# Fitting a nanobody to an acidic carrier domain

A surface that mixes carboxylates with exposed hydrophobic side chains poses a double problem. A binder must cover the nonpolar groups while giving nearby charges partners to replace the water they lose. Our target, a carrier domain-containing protein from Actinomycetes, presents such a surface, with aspartates and phenylalanines side by side. The binder is a 126-residue nanobody.

Target sequence: MDRTIHAQVLDIVREALRLDDFDPAWDFFDLGADSLTVVRIVELVRDRCGADVWITDAFDAPDVDAFAELAATRGPAADGNSAPAPVDAP

Starting nanobody: QVQLVESGGGLVQAGGSLRLSCAVSGRTFSANAMGWFRQAPGKEREFVATIWLKPGFTLYADSVKGRFTISRDTAKNMVFLQMNSLKIEDTALYYCAVRLRGSSGYSYYAEAYHYWGQGTQVTVSS

Here is the predicted structure of the unmutated complex.
Amino acid sequence: MDRTIHAQVLDIVREALRLDDFDPAWDFFDLGADSLTVVRIVELVRDRCGADVWITDAFDAPDVDAFAELAATRGPAADGNSAPAPVDAP
Amino acid sequence: QVQLVESGGGLVQAGGSLRLSCAVSGRTFSANAMGWFRQAPGKEREFVATIWLKPGFTLYADSVKGRFTISRDTAKNMVFLQMNSLKIEDTALYYCAVRLRGSSGYSYYAEAYHYWGQGTQVTVSS
């Protein structure tokens, strides 16, 4: 892994939304994502980055940059604890 | 500023149904989620259900899953809680609340919610 997790997340978002470029200060839904696309992004972030994030993290993030920052704090080398499991996580 | 008014509470026998409504007024452009919470006498306020406004995704507490449904009417600026198969344990004061974008904490924690209604009483009898 020769890129930061933050940068990897932005690449995943760009790929999933089929964007050439985007402003990470926008939230997922303002960029045109639907719920299923956000679920896919979260799954890819978990699989490719090893980040301990959940779909509720993406839904509650104020923008893509905040979600990418959160993922960076929860990667495989991150100091600290697993993300709190949501009640009744789907 | 946001104001919330709950209605639809009342007395109902176990096994019955009620539908709660939450009328939302004021500036809601920064709202990201709405939730229902409840508080029984002598107990802490507990999470019931949340809906994320942009995607329409919903989440429920284990104790109500399969019996309660949160929904909203965007045109009327209302949120609803349909409560079926009610149990005596569902007796509580039910609150509607709004989470603003950027609040700390998750939408299933009461501490993440900035605006609250006054509550509507639901009493389930045997």

Every structure and effect described here is a computed prediction, and none rests on measurement. Numbering runs sequentially along each chain, without an antibody scheme, and residues belong to the binder unless identified as the target's.

At the start, Trp52 in CDR2 lies against target Thr56, Phe59 and Asp60. Lys54 pairs with target Asp27 and Asp30, while CDR3 reaches target Asp27, Asp57 and Asp60. Each step mutates the incumbent, meaning the best design so far.

## Step 1: Asn32 to Thr, Ser107 to Asp, Tyr109 to Asn

Owing to these mutations, the complex is predicted to weaken greatly. In the incumbent, Asn32 of CDR1 hydrogen-bonds to the backbone of target Phe59. In CDR3, Ser107 bonds to target Asp60 and Tyr109 grazes target Pro84. The variant cannot be placed reliably. A new carboxylate beside target Asp60 is a plausible liability, though its effect is not isolated.

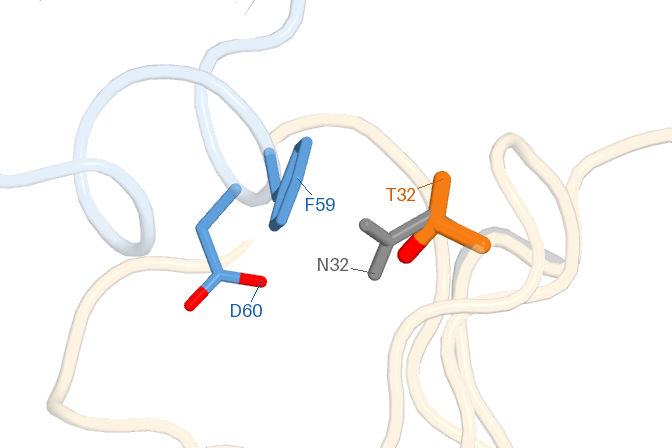
Asn32 to Thr, overlaid on the earlier pose, with the old side chain gray, the new one orange and target Phe59 and Asp60 blue. Here and below, any dashes link polar atoms that lie close in one sampled model; the description keeps to bonds found in a majority of the models.

## Step 2: Lys54 to Arg, Tyr108 to Phe

Predicted binding after this pair is weaker. Arginine keeps lysine's salt bridges to target Asp27 and Asp30 and its contact with target Phe29. In CDR3, Phe108 still meets target Thr56 but loses target Pro86, while Pro55 gains packing against target Ser35. These modest changes do not clearly explain the decline.

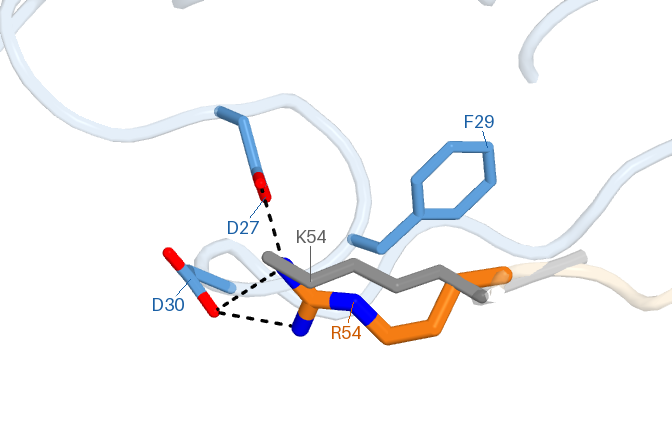
Lys54 to Arg beside target Asp27, Phe29 and Asp30.

## Step 3: Tyr106 to Phe, Tyr108 to Thr

The bottom line on replacing these CDR3 tyrosines is much poorer predicted binding. Tyr106 hydrogen-bonds to target Asp57 and Arg74, which a phenylalanine side chain cannot do. Threonine offers less surface than Tyr108 lays against target Thr56 and Pro86. Either loss could matter, and no dependable model of the new complex emerges.

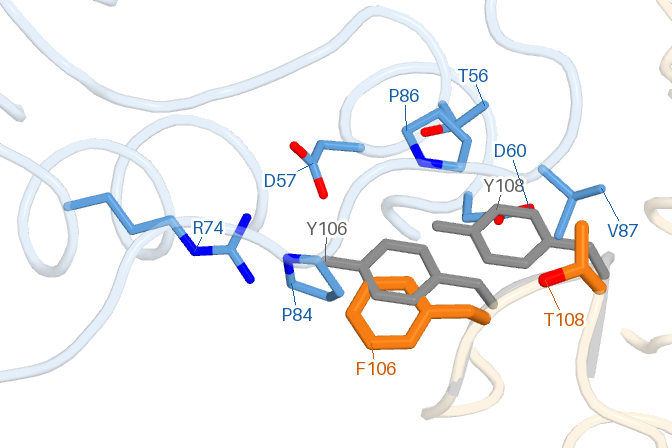
Tyr106 to Phe and Tyr108 to Thr, overlaid near target Thr56, Asp57, Arg74 and Pro86.

## Step 4: Pro55 to Gly, Tyr108 to Met

As a result of these mutations, computed affinity decreases. Gly55 in CDR2 preserves the backbone hydrogen bond to target Ser35 but gives up proline's packing against target Phe29 and Phe59. Met108 keeps target Thr56 and trades target Pro86 for Val87. Reduced nonpolar cover and a looser loop may contribute.

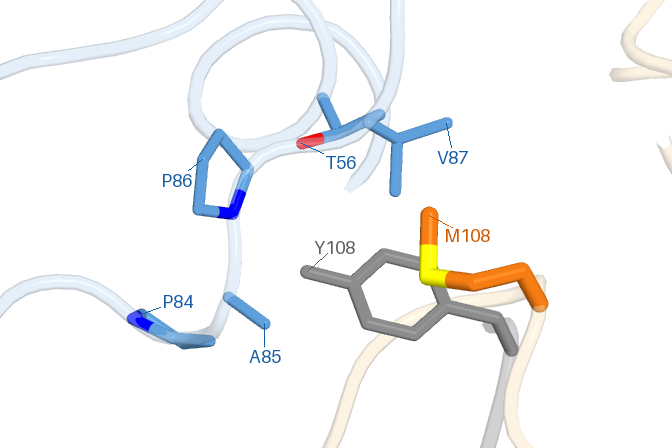
Tyr108 to Met beside target Thr56, Pro86 and Val87.

## Step 5: Gly102 to Asp, Tyr106 to Phe, Tyr108 to Phe

This triple substitution sharply reduces predicted affinity. Gly102 in CDR3 only brushes target Pro62, and aspartate adds bulk and negative charge near an acidic surface. The Tyr106 hydroxyl, a partner for target Asp57 and Arg74, disappears again. Both explanations are tentative because the variant's placement is uncertain.

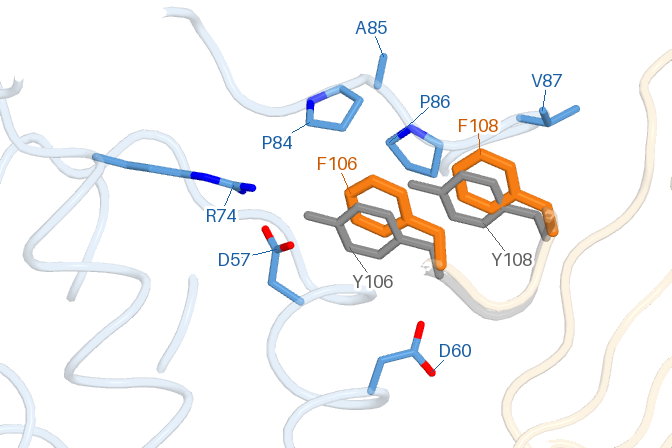
Tyr106 to Phe and Tyr108 to Phe, overlaid near target Asp57, Asp60, Arg74 and Pro86.

## Step 6: Trp52 to Arg, Phe57 to Ile, Tyr106 to Ser

This variant shows greatly reduced binding in the prediction. Trp52 supplies both a broad packing face and a hydrogen bond to target Asp60, while Phe57 in CDR2 touches target Ile55, Phe59 and Pro90. Removing these rings along with Tyr106 probably strips away too much fitted surface, and no convincing arrangement remains.

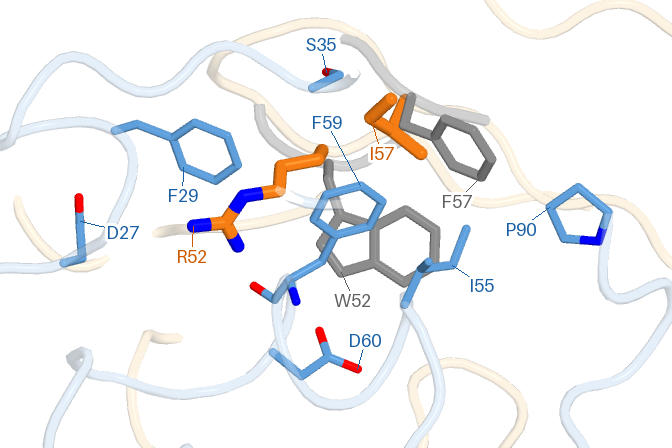
Trp52 to Arg and Phe57 to Ile, overlaid near target Ile55, Phe59 and Asp60.

## Step 7: Arg101 to Leu, Tyr106 to Trp

Owing to this pair, the modelled complex weakens severely. Arg101 in CDR3 forms a salt bridge with target Asp27 and rests on target Pro62. Leucine cannot supply that charge, and tryptophan is unlikely to reproduce tyrosine's bonding to target Asp57 and Arg74. The new contacts cannot be assigned with confidence.

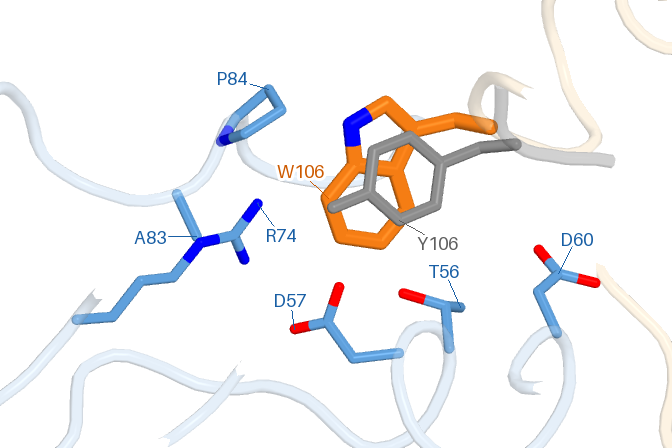
Tyr106 to Trp, overlaid near target Asp57, Asp60 and Arg74.

## Step 8: Lys54 to Gly, Arg101 to His

Binding after these mutations is expected to be far weaker. Both original side chains bring positive charge to the patch formed by target Asp27 and Asp30. Glycine has no side chain, and histidine is mostly uncharged at neutral pH. Lost charge pairing is a reasonable inference, although the bound geometry is unresolved.

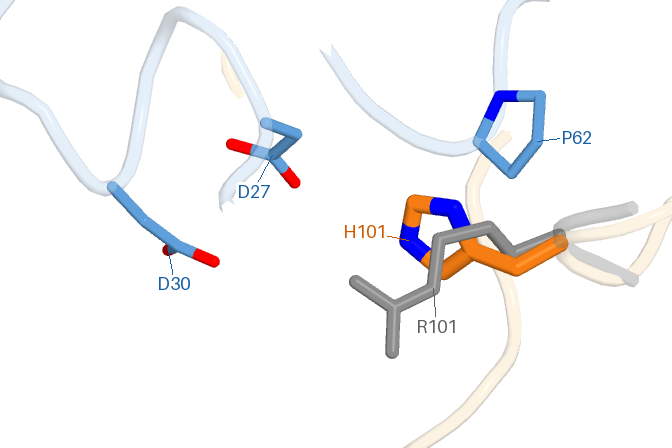
Arg101 to His, overlaid near target Asp27, Asp30 and Pro62.

## Step 9: Lys54 to Arg, Ala110 to Glu

The bottom line on this pair is poorer computed binding. Arg54 again reproduces lysine's contacts with target Asp27, Phe29 and Asp30, and position 110 in CDR3 has no lasting target contact before or after. The contacts do not explain the result. The starting design is still the incumbent.

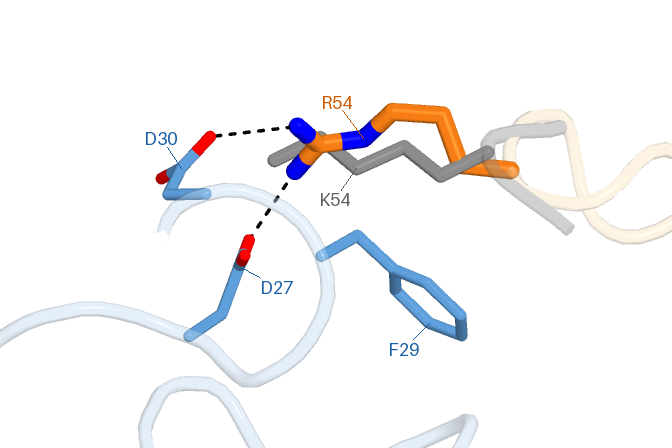
Lys54 to Arg with target Asp27, Phe29 and Asp30.

## Step 10: Phe57 to Val

As a result of Phe57 to Val, predicted affinity increases greatly, and this variant becomes the incumbent. Valine keeps contact with target Phe59 while releasing target Ile55 and Pro90. Meanwhile, Arg99 in CDR3 gains a hydrogen bond to the backbone of target Asp60. In this version of CDR2, a smaller side chain may let the rest of the interface settle better.

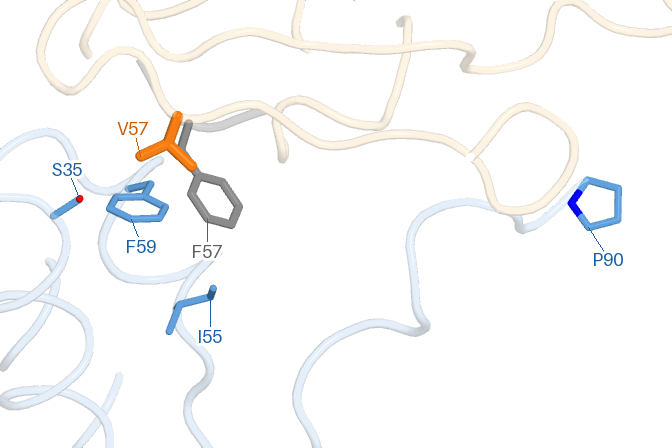
Phe57 to Val beside target Ser35, Ile55, Phe59 and Pro90.

## Step 11: Ala31 to Ile, Pro55 to Ala

This double substitution strongly reduces modelled affinity. Ala31 in CDR1 makes no persistent target contact, while Pro55 now rests on target Phe29. Alanine could reduce that packing or loosen the loop, and isoleucine could disturb CDR1. Without a reliable structure, the cause stays open.

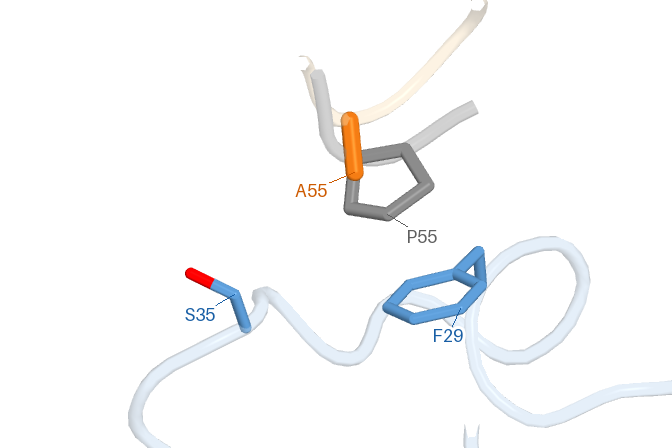
Pro55 to Ala, overlaid near target Phe29 and Ser35.

## Step 12: Trp52 to Phe, Arg99 to Asn, Tyr108 to Arg

This variant shows much reduced predicted binding. Target Asp60 stands to lose both the hydrogen bond from Trp52 and the salt bridge from Arg99. A charge also replaces the ring lying against target Thr56. The variant finds no well-defined placement, perhaps because target Asp60 is left poorly partnered.

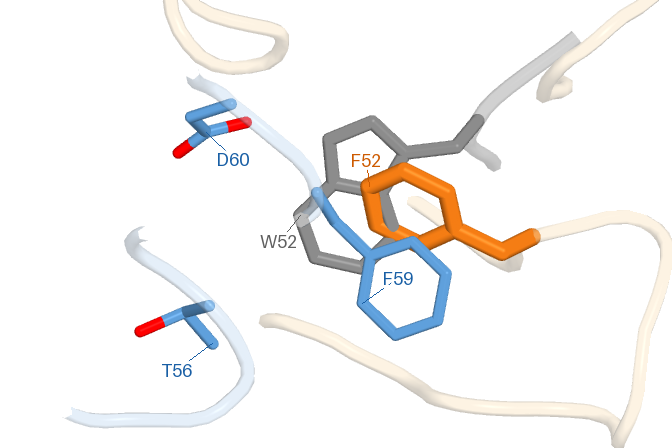
Trp52 to Phe with target Thr56, Phe59 and Asp60.

## Step 13: Pro55 to Ala, Gly102 to Tyr, Tyr108 to Arg

Owing to these mutations, the complex is expected to weaken markedly. They alter the residues resting on target Phe29 and Thr56 and put a large ring where Gly102 skims target Pro62. Crowding or a changed CDR3 shape is possible, but the model is too uncertain to show either.

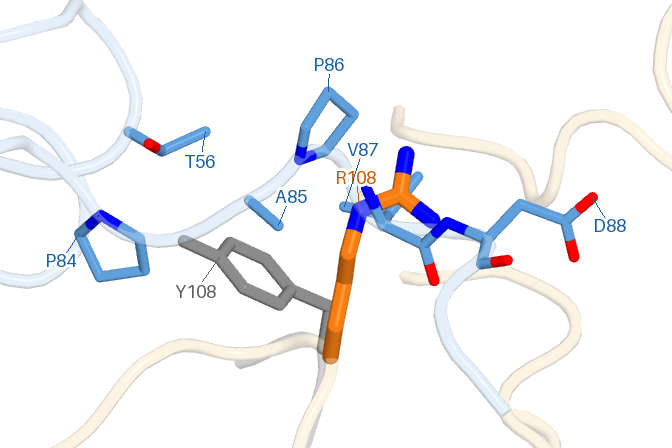
Tyr108 to Arg, overlaid near target Thr56, Pro86 and Asp88.

## Step 14: Tyr108 to Phe, Tyr109 to Glu

Predicted binding after this pair is stronger, and both mutations join Val57 in the incumbent. Phe108 lies against target Thr56 as tyrosine did, so that contact needs no hydroxyl. Glu109 gives up a glancing touch on target Pro84 and finds no regular partner. No new contact accounts for the gain.

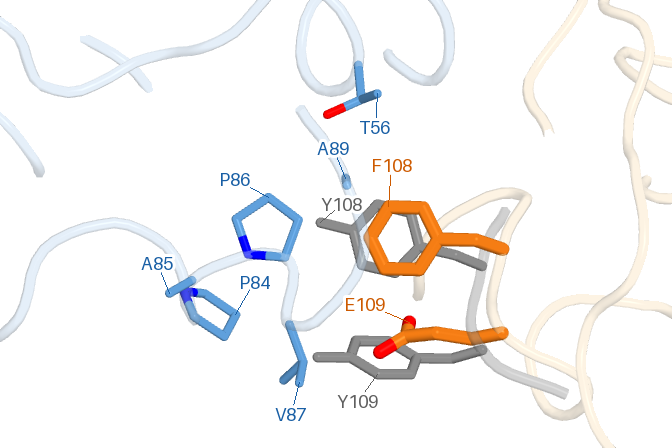
Tyr108 to Phe and Tyr109 to Glu near target Thr56, Pro84 and Pro86.

## Step 15: Lys54 to Arg, Pro55 to Ala, Val57 to Phe

The bottom line on these CDR2 mutations is improved predicted binding, and all three enter the incumbent. Arg54 retains the salt bridges to target Asp27 and Asp30. Where proline touched target Phe29, Ala55 meets target Phe59 and bonds through its backbone to target Ser35. Phe57 extends valine's contact with target Phe59 to target Ser35, Val39 and Ile55.

Elsewhere, Asn32 gains a hydrogen bond to target Asp60, Arg101 leaves target Pro62 and pairs with target Asp30, and Phe108 loses target Thr56. Why might phenylalanine suit a position where valine earlier did better? Its altered neighbors may seat the ring differently, though the gain belongs to the combination.

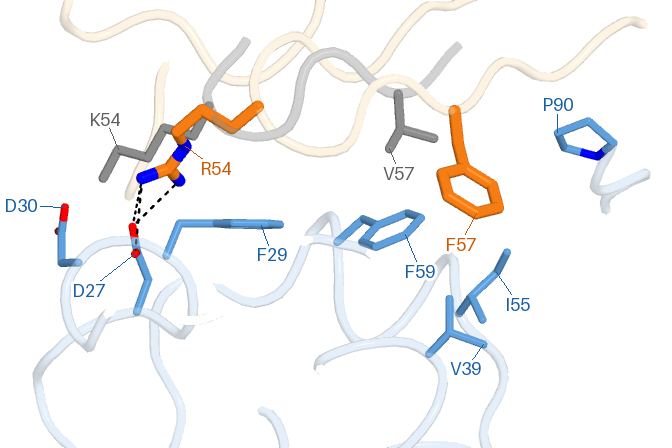
Lys54 to Arg and Val57 to Phe with target Asp27, Asp30, Val39, Ile55 and Phe59.

## Step 16: Ala31 to Ile, Leu53 to Val, Ala110 to Glu

With these mutations, computed affinity holds about level, and the incumbent stays. None of these positions, spread across the three CDRs, contacts the target consistently before or after, which may explain the tolerance here.

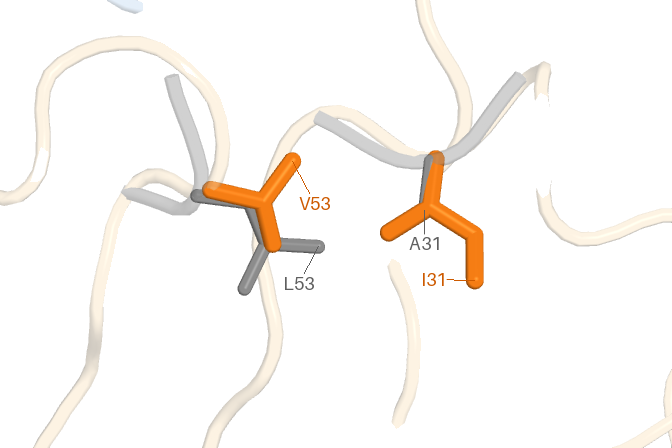
Ala31 to Ile and Leu53 to Val, with no target residue near enough to draw.

## Step 17: Phe108 to Tyr

The Phe108 to Tyr substitution greatly reduces predicted affinity. Phe108 has no stable target contact in the incumbent. Tyrosine reaches target Pro84, while Asn32 loses its hydrogen bond to the backbone of target Phe59. The added hydroxyl may therefore act indirectly, by altering how the binder sits. This single mutation isolates a preference for phenylalanine, at least in this background.

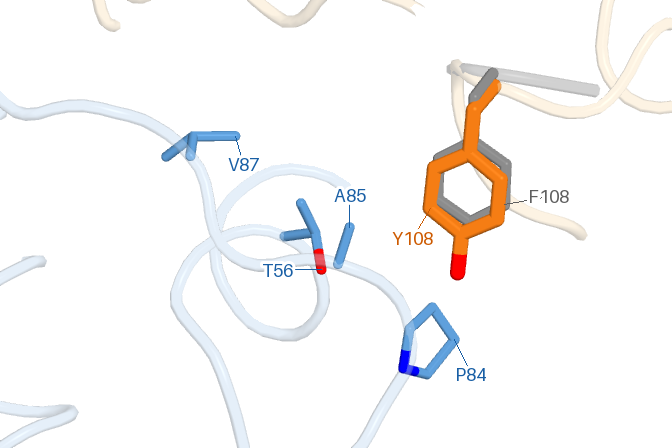
Phe108 to Tyr near target Thr56, Pro84, Ala85 and Val87.

## Step 18: Phe57 to Met

The Phe57 to Met variant shows greatly reduced binding in the model. Methionine keeps target Phe59 but loses target Ser35, Val39 and Ile55, and the binder shifts. Hydrophobicity alone seems insufficient here, and this version of the loop probably relies on the ring's flat, rigid shape.

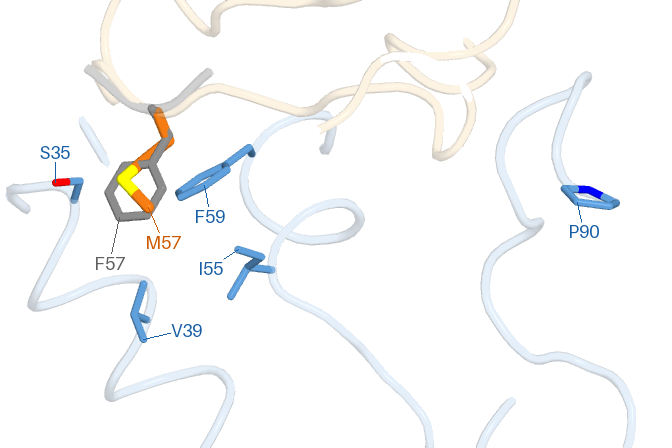
Phe57 to Met beside target Ser35, Val39, Ile55 and Phe59.

## Step 19: Phe57 to Ser, Leu59 to Tyr

Owing to this pair, the complex is predicted to weaken greatly. Small, polar serine is unlikely to cover target Val39, Ile55 and Phe59. Tyrosine adds bulk where Leu59 of CDR2 only grazes target Ala89. Lost packing would fit the previous step, but no trustworthy arrangement confirms it.

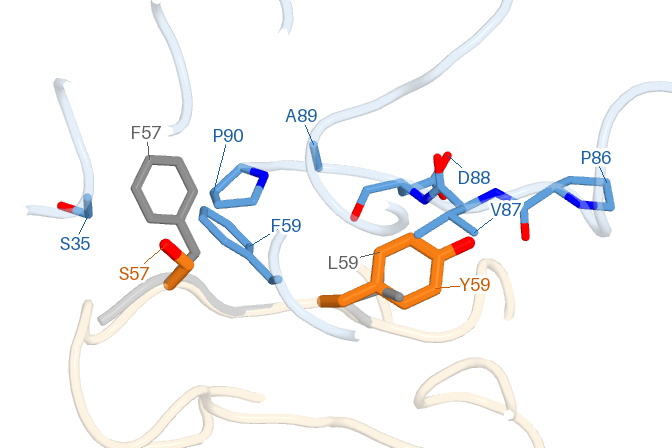
Phe57 to Ser and Leu59 to Tyr, overlaid near target Ser35, Phe59 and Ala89.

## The resulting design

The best design overall comes from step 15, and its predicted binding is far better than the start's. It carries Lys54 to Arg, Pro55 to Ala, Tyr108 to Phe and Tyr109 to Glu, with position 57 back at phenylalanine.

Final sequence: QVQLVESGGGLVQAGGSLRLSCAVSGRTFSANAMGWFRQAPGKEREFVATIWLRAGFTLYADSVKGRFTISRDTAKNMVFLQMNSLKIEDTALYYCAVRLRGSSGYSFEAEAYHYWGQGTQVTVSS

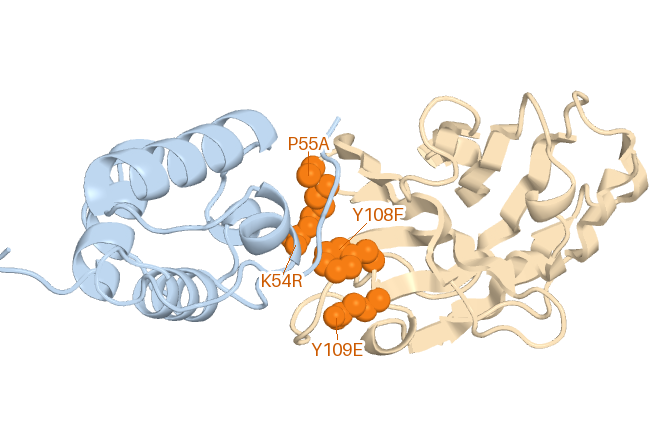
The whole final complex, with the target pale blue, the binder pale orange and side chains that differ from the start as orange spheres.

## What this target wants

The predictions favor positive charges and hydrogen-bond donors facing the aspartates. Arg54 pairs with target Asp27 and Asp30, and Arg101 joins it at the latter, although arginine alone is never shown to beat lysine at 54. Asn32, Trp52, Arg99 and Ser107 surround target Asp60, and Tyr106 bonds to target Asp57 and Arg74. Every variant replacing one of these last five binder residues fares much worse, though always alongside other mutations.

Over target Phe59, the models favor nonpolar cover from Trp52, Ala55 and Phe57. Choose these CDR2 residues together: valine is preferred at 57 beside Lys54 and Pro55, whereas phenylalanine works well beside Arg54 and Ala55.

In the final background, the predictions argue against methionine at 57 and tyrosine at 108. More tentatively, they discourage acidic residues at 102 and 107, loss of positive charge at 54, 99 or 101, and removal of the Tyr106 hydroxyl.